Designing a minibinder against carbamoyl-phosphate synthase

The target is glutamine-hydrolyzing carbamoyl-phosphate synthase from Bacillales, possibly just one domain of it.

Target sequence: MKIPSTGAIIATIADKDKEEAAALLKGFHKLGYKIVATGGTAAALQEVGLDVTTINKLSEGTPNILDMIRTGEANFVFNTLTKGKTPQRDGFRIRREAVENGVVCMTSLDTVRELLTMLETINFSSEAMPV

Starting binder: MPKIEKYHYRITFDDGSIGYYEITRTEYPSGSVRYRHRELRQEGVSKLSYLMKKIIQITLMDKIREIRKEKQ

Co-folded model of the target and the binder:
Amino acid sequence: MKIPSTGAIIATIADKDKEEAAALLKGFHKLGYKIVATGGTAAALQEVGLDVTTINKLSEGTPNILDMIRTGEANFVFNTLTKGKTPQRDGFRIRREAVENGVVCMTSLDTVRELLTMLETINFSSEAMPV
Amino acid sequence: MPKIEKYHYRITFDDGSIGYYEITRTEYPSGSVRYRHRELRQEGVSKLSYLMKKIIQITLMDKIREIRKEKQ
Repeated sequence: MKIPSTGAIIATIADKDKEEAAALLKGFHKLGYKIVATGGTAAALQEVGLDVTTINKLSEGTPNILDMIRTGEANFVFNTLTKGKTPQRDGFRIRREAVENGVVCMTSLDTVRELLTMLETINFSSEAMPV
Repeated sequence: MPKIEKYHYRITFDDGSIGYYEITRTEYPSGSVRYRHRELRQEGVSKLSYLMKKIIQITLMDKIREIRKEKQ
């Protein structure tokens, strides 16, 4: 039994990673996740065939990435953009907000691949219990 | 004064092991909502990676959201 999903994945992907990331994100999309990205990343991923919804950067107003994290719509953040000497601003704020709201943030596509494999193969049942 | 709700779930894994979990939902006066997960106990031999624990957490939070949506 696959885990049902009603959540979104926020993707901020470096251009050099777009093809590998798109392949992985298609797997998540097949599982029912909505793929969401800011304009530049969205365009890059759409170029390689991924169905992506565009969302505002933090500087572009509301609703934006932080709003999505705060409302619980985002299950994961995949961020491969940040690795340079001044990796600041939006990346730090996004990661901090994710931690505070229990959203898993990943910076390595190897870890993203591991997650996809687990989601595709995980099978458990759940039963509500009296408190 | 925050509103606190607790939910308990029994998880049965493919290998027959069983985990028991408590999810605490806290709604603050500001409207913010936080979820806290606690493992109560396990039956059988189970090795849960960090990532598997997060998947369980997300799954249970989604179930709670659906229950609350149905009551509204």

All structures and effects here come from a predictive model, not from measurement, and real binding may differ.

Variant 1. In the binder's first strand, Y9 rests on the target's E127 and A128, while F13 joins I56 of the helix against target F124. What do Y9->F, F13->M and I56->W do together? Prediction: Computed binding goes down. The model finds no reliable placement for this variant, so contacts cannot explain the drop. The starting design remains the parent.

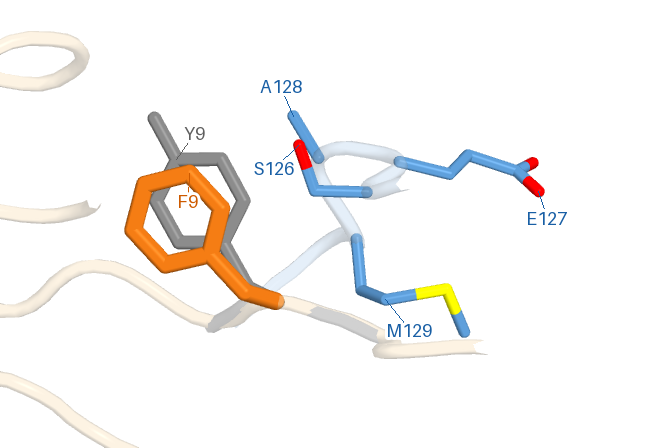
Y9->F, overlaid on the parent's pose near target S126 to M129, with the old side chain gray, the new one orange and target residues blue. Throughout, dashed lines are the polar contacts of just the one model drawn; the text counts only contacts that most of the models share.

Variant 2. Binder H8 pairs backbones with target M129 and touches V131, helix residue K54 lies against target V104, and third-strand R38 has no lasting contact. How does the binder fare with H8->R, R38->K and K54->I? Prediction: Computed binding goes up sharply, making this the parent. R8 keeps the histidine's contacts, K38 stays clear, and I54 adds target L115. Isoleucine plausibly suits this nonpolar patch better than charged lysine, though no change is tested alone.

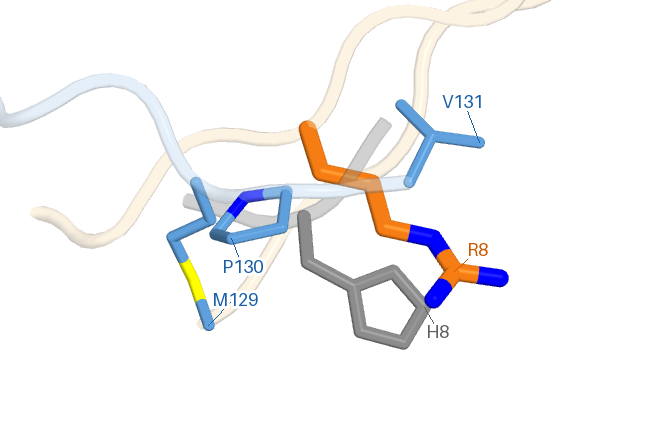
H8->R beside target M129, P130 and V131.

Variant 3. Binder I11 sits on target F124 and S126, S32 grazes target R70, and E66 has no stable partner. What follows from I11->V, S32->A and E66->A? Prediction: Computed binding holds about level, and the parent stays. The shorter V11 keeps only F124, and neither alanine engages the target, suggesting that the lost contacts matter little.

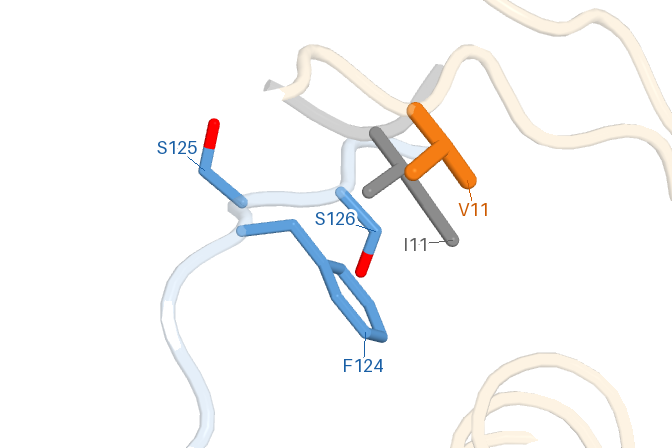
I11->V beside target F124, S125 and S126.

Variant 4. The binder's L51 leans on E114, L115 and M118 of a target helix. Does the larger side chain of L51->F make a difference? Prediction: Computed binding is essentially unchanged, so the change is not kept. F51 retains all three partners and reaches T111. The site seems to accommodate a ring without rewarding it.

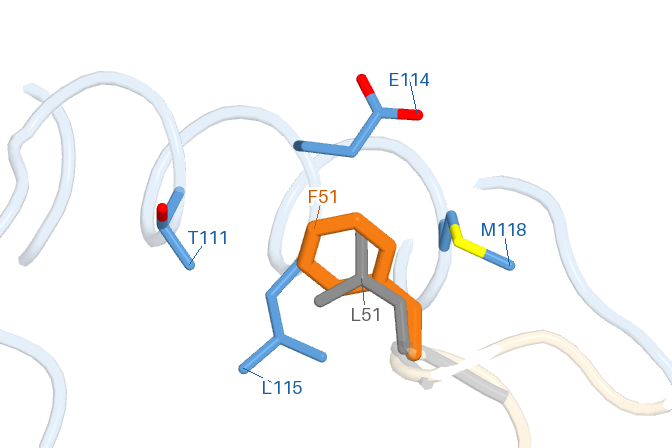
L51->F with target T111, E114, L115 and M118.

Variant 5. H37, in the binder's third strand, makes no consistent target contact. What does H37->W bring? Prediction: Computed binding goes up, and this becomes the parent. W37 has no steady contact either, but binder D14 gains a hydrogen bond to the target's N123 backbone and I54 reaches target M106. The benefit may be indirect, through how the binder sits.

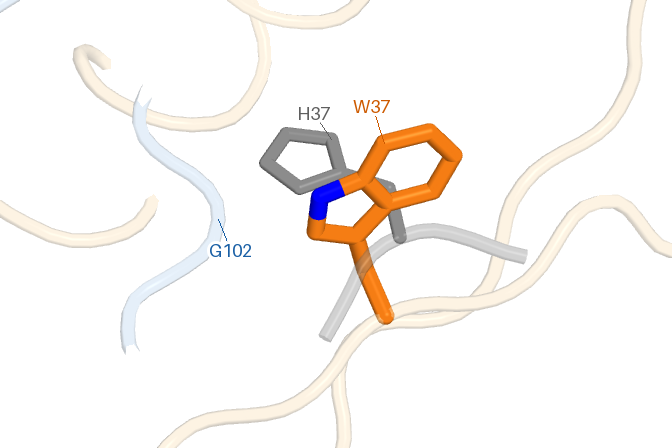
H37->W near target G102.

Variant 6. K63, in the binder's helix, hydrogen-bonds to target S126. What happens with K63->P? Prediction: Computed binding goes down, and the parent stands. P63 loses touch with the target, and binder I54 leaves target M106. Proline lacks a backbone NH and may distort the helix.

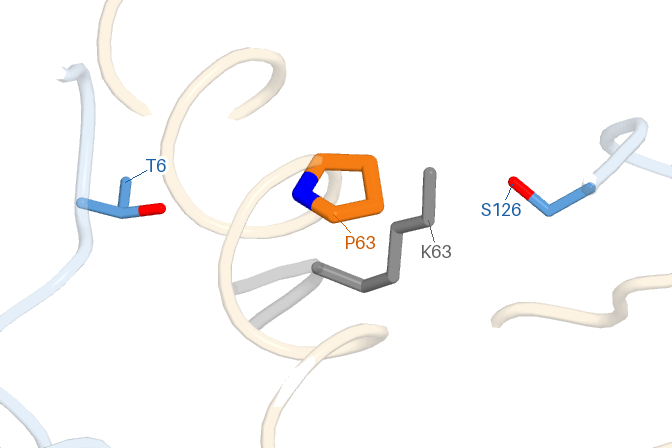
K63->P near target T6 and S126.

Variant 7. Binder Y9 touches target A128, loop residue D14 hydrogen-bonds to target N123, and I55 nestles among target L115, M118, L119 and F124. Where do Y9->F, D14->E and I55->R lead? Prediction: Computed binding goes down steeply, and all three are dropped. F9 keeps A128, but E14 loses the backbone pairing with N123. R55 gives up L115 while bonding to the I122 backbone. A charge in this hydrophobic pocket is a likely cost, though it is not isolated.

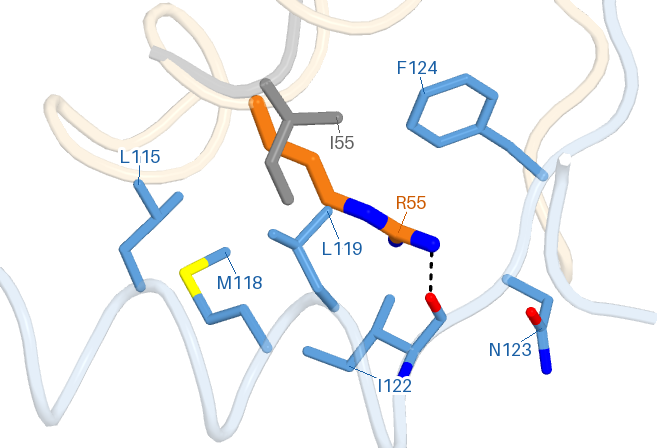
I55->R among target L115, M118, L119, I122 and F124.

Variant 8. Helix residue M52 of the binder only brushes target M118 and I122. What is the effect of M52->Q? Prediction: Computed binding goes up, giving a new parent. Q52 merely skims M118, while binder R34 meets target N101 and Y35 pairs backbones with it. A polar residue may suit this marginal position, but its own contacts do not explain the gain.

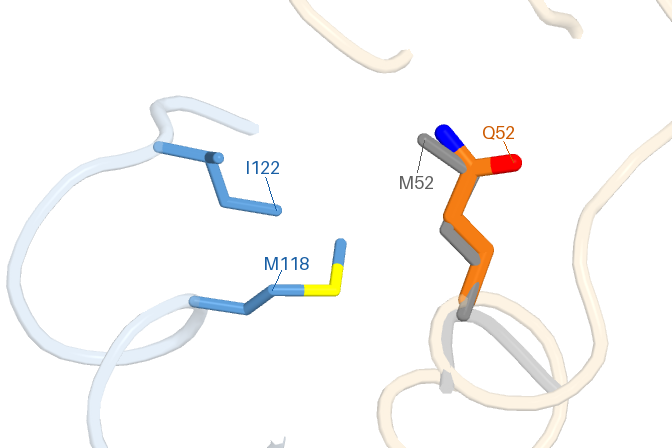
M52->Q near target M118 and I122.

Variant 9. From the binder's helix, D62 hydrogen-bonds to target S5, N75 and the G7 backbone. How does D62->G play out? Prediction: Computed binding goes down a long way, and D62 stays. Glycine makes none of these bonds and just grazes target T6. The carboxylate probably anchors this part of the helix.

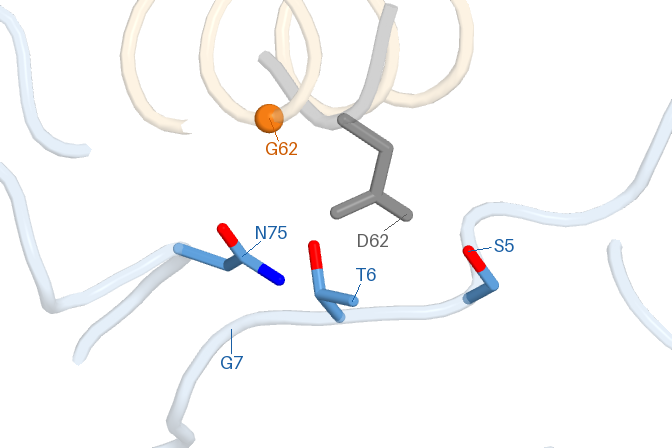
D62->G with target S5, T6, G7 and N75.

Variant 10. Binder I11 lightly touches target F124 to S126, S32 skims target R70, and D62 holds its polar network. What about I11->F, S32->R and D62->T? Prediction: Computed binding goes down, leaving the parent in place. F11 settles on F124 and S126, and R32 finds no partner. T62 touches target P4 and bonds to N75 but misses S5 and G7, which again points to aspartate's value, although the other changes may contribute.

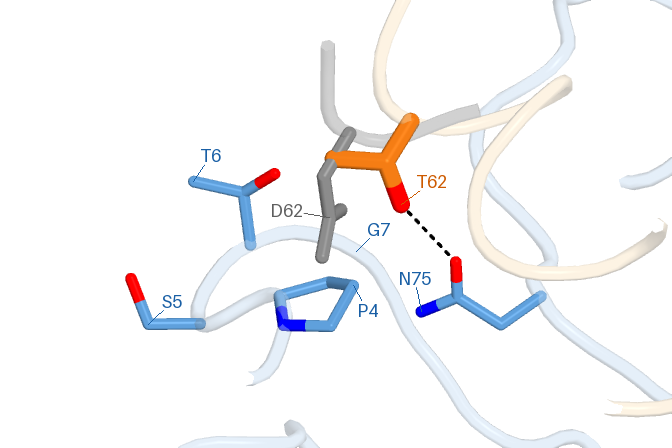
D62->T with target P4, S5, G7 and N75.

Variant 11. Binder Y9 spans target S126 to A128, F13 covers target I122 and F124, and L51 meets the target helix. What comes of Y9->F, F13->M and L51->V? Prediction: Computed binding goes down heavily, and none is retained. V51 keeps leucine's partners, but F9 holds only A128 and M13 only F124. Thinner packing along the strand may be responsible.

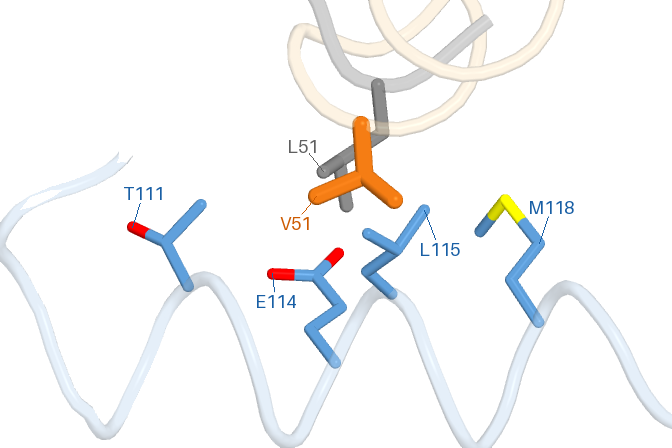
L51->V with target T111, E114, L115 and M118.

Variant 12. The binder's R65 hydrogen-bonds to target N75 and the backbones of G72 and E73. How does reversing its charge with R65->E turn out? Prediction: Computed binding goes down sharply, so arginine remains. E65 has no lasting contact. Glutamate cannot donate hydrogen bonds to backbone carbonyls, and E73 probably repels it.

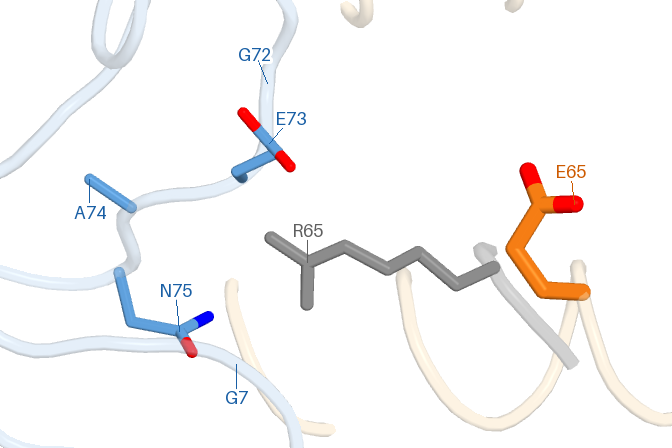
R65->E near target G72, E73, A74 and N75.

Variant 13. Q57, in the binder's helix, lies against target V104. What does Q57->Y do there? Prediction: A large fall in computed binding leaves the parent unchanged. Y57 only brushes target G102 and V103, and backbone bonds from binder Y35 to target N101 and from I58 to target N75 disappear. The ring may be too bulky, displacing its neighbours.

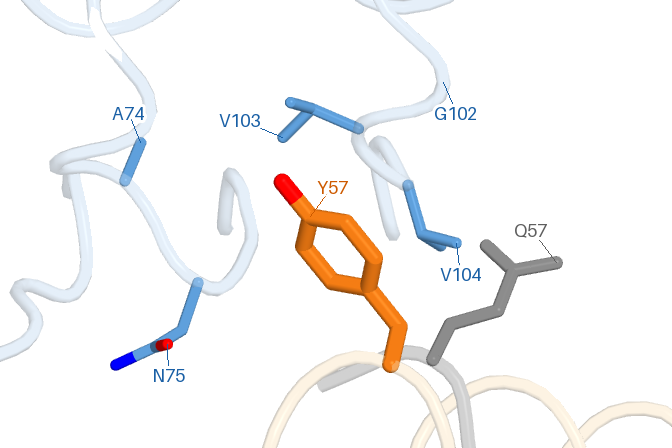
Q57->Y near target N75, G102, V103 and V104.

Variant 14. Binder K6 touches target V131, Y9 lies along target S126 to A128, and S32 is just within reach of target R70. What results from K6->V, Y9->H and S32->E? Prediction: Computed binding goes down, and the variant is set aside. V6 keeps V131, H9 retains only A128, and E32 forms no salt bridge with R70. Reduced coverage at position 9 is one possible cause.

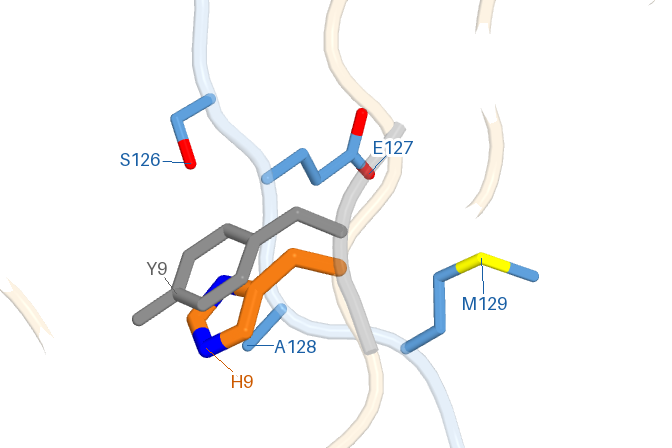
Y9->H along target S126 to M129.

Variant 15. Binder I11 skims target F124 to S126, F13 rests on target I122 and F124, and V33 pairs backbones with target R70 while touching T71. How do I11->H, F13->W and V33->T compare? Prediction: Computed binding goes down markedly, and the parent is kept. W13 and T33 preserve the old contacts, and H11 bonds to S126. However, binder Y35 and W37 lose their bonds to target N101 and G102, perhaps because the sheet shifts.

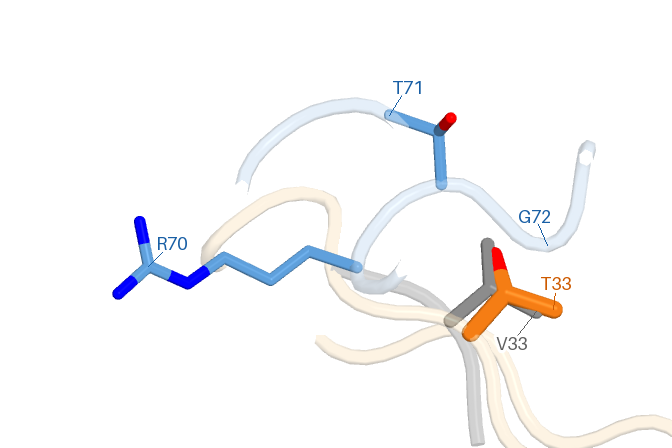
V33->T with target R70, T71 and G72.

Variant 16. The binder's helix residue L60 scarcely reaches target S126. What happens with L60->F? Prediction: Computed binding goes down substantially, so leucine stays. F60 makes no stable contact, and binder V33 and R34 lose target R70, T71 and N101. The ring may upset the binder's own packing.

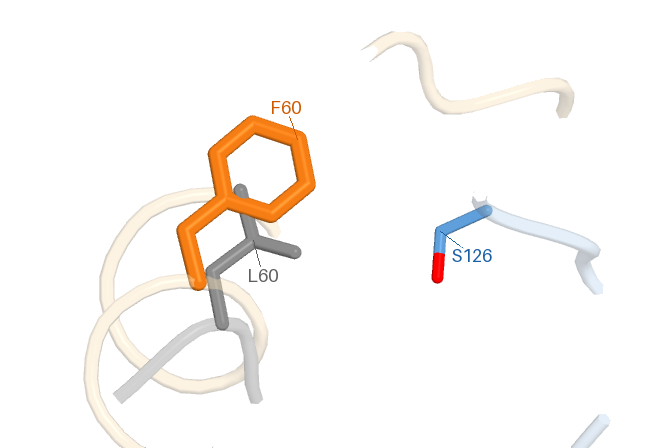
L60->F near target S126.

Variant 17. Binder I54 sits on target V104, M106 and L115. How does this patch respond to I54->F? Prediction: Computed binding goes down, and I54 is retained. F54 keeps V104 and M106 but loses L115, suggesting that a branched side chain fits better than a flat ring.

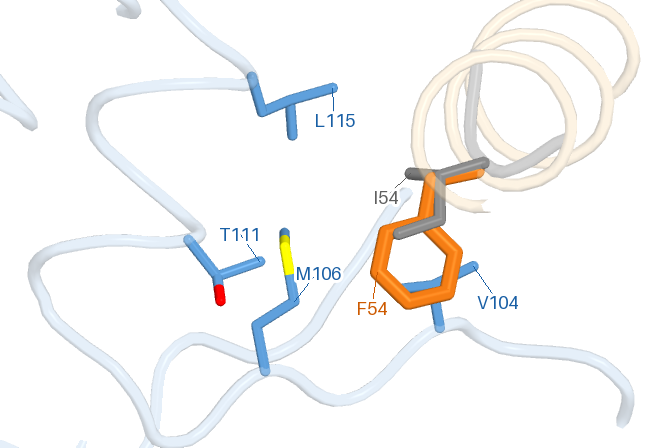
I54->F with target V104, M106, T111 and L115.

Variant 18. In the current parent, K63 makes only slight contact with target S126. What does K63->R do? Prediction: Computed binding goes down sharply, and lysine stays. R63 hydrogen-bonds to S126, yet binder V33 and R34 lose target R70, T71 and N101. Since both proline and arginine fare worse here, the S126 bond does not seem decisive.

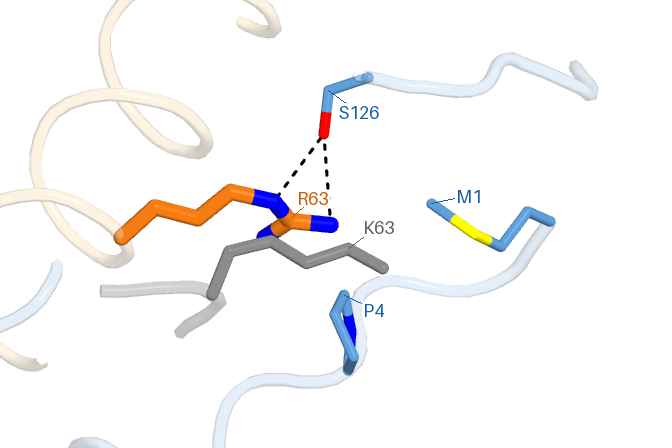
K63->R near target M1, P4 and S126.

The best design overall is variant 8, which carries H8->R, R38->K, K54->I, H37->W and M52->Q. Its computed binding is far above the starting design's, with a confidently modelled interface.

Final binder: MPKIEKYRYRITFDDGSIGYYEITRTEYPSGSVRYRWKELRQEGVSKLSYLQKIIIQITLMDKIREIRKEKQ

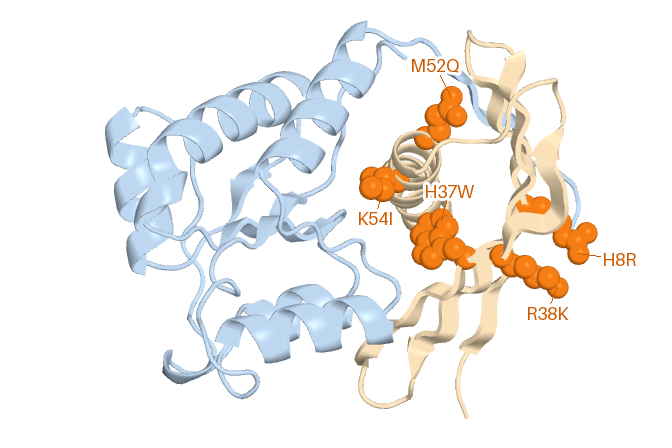
The final complex, with the target pale blue, the binder pale orange and side chains that differ from the start as orange spheres.

The predictions favor a binder that pairs backbones with the target in two places: R8, R10, T12 and D14 along target N123 to M129, and V33 and Y35 at target R70 and N101. Binder Y9 and F13 add aromatic packing, and R10 forms a salt bridge with target E127.

On the binder's helix, they favor aliphatic I54, I55 and I58 against the hydrophobic surface around target V104, L115 and M118, with leucine or phenylalanine at 51. Beside this patch, aspartate at 62 serves target S5, G7 and N75, and arginine at 65 serves target G72, E73 and N75. Tryptophan at 37 and glutamine at 52 appear to help, perhaps indirectly.

The model disfavors removing either polar anchor, placing rings at 54, 57 or 60, and putting proline or arginine at 63. A charge at 55 and replacements for Y9 or F13 also look unfavorable, though these appear only in combination with other changes.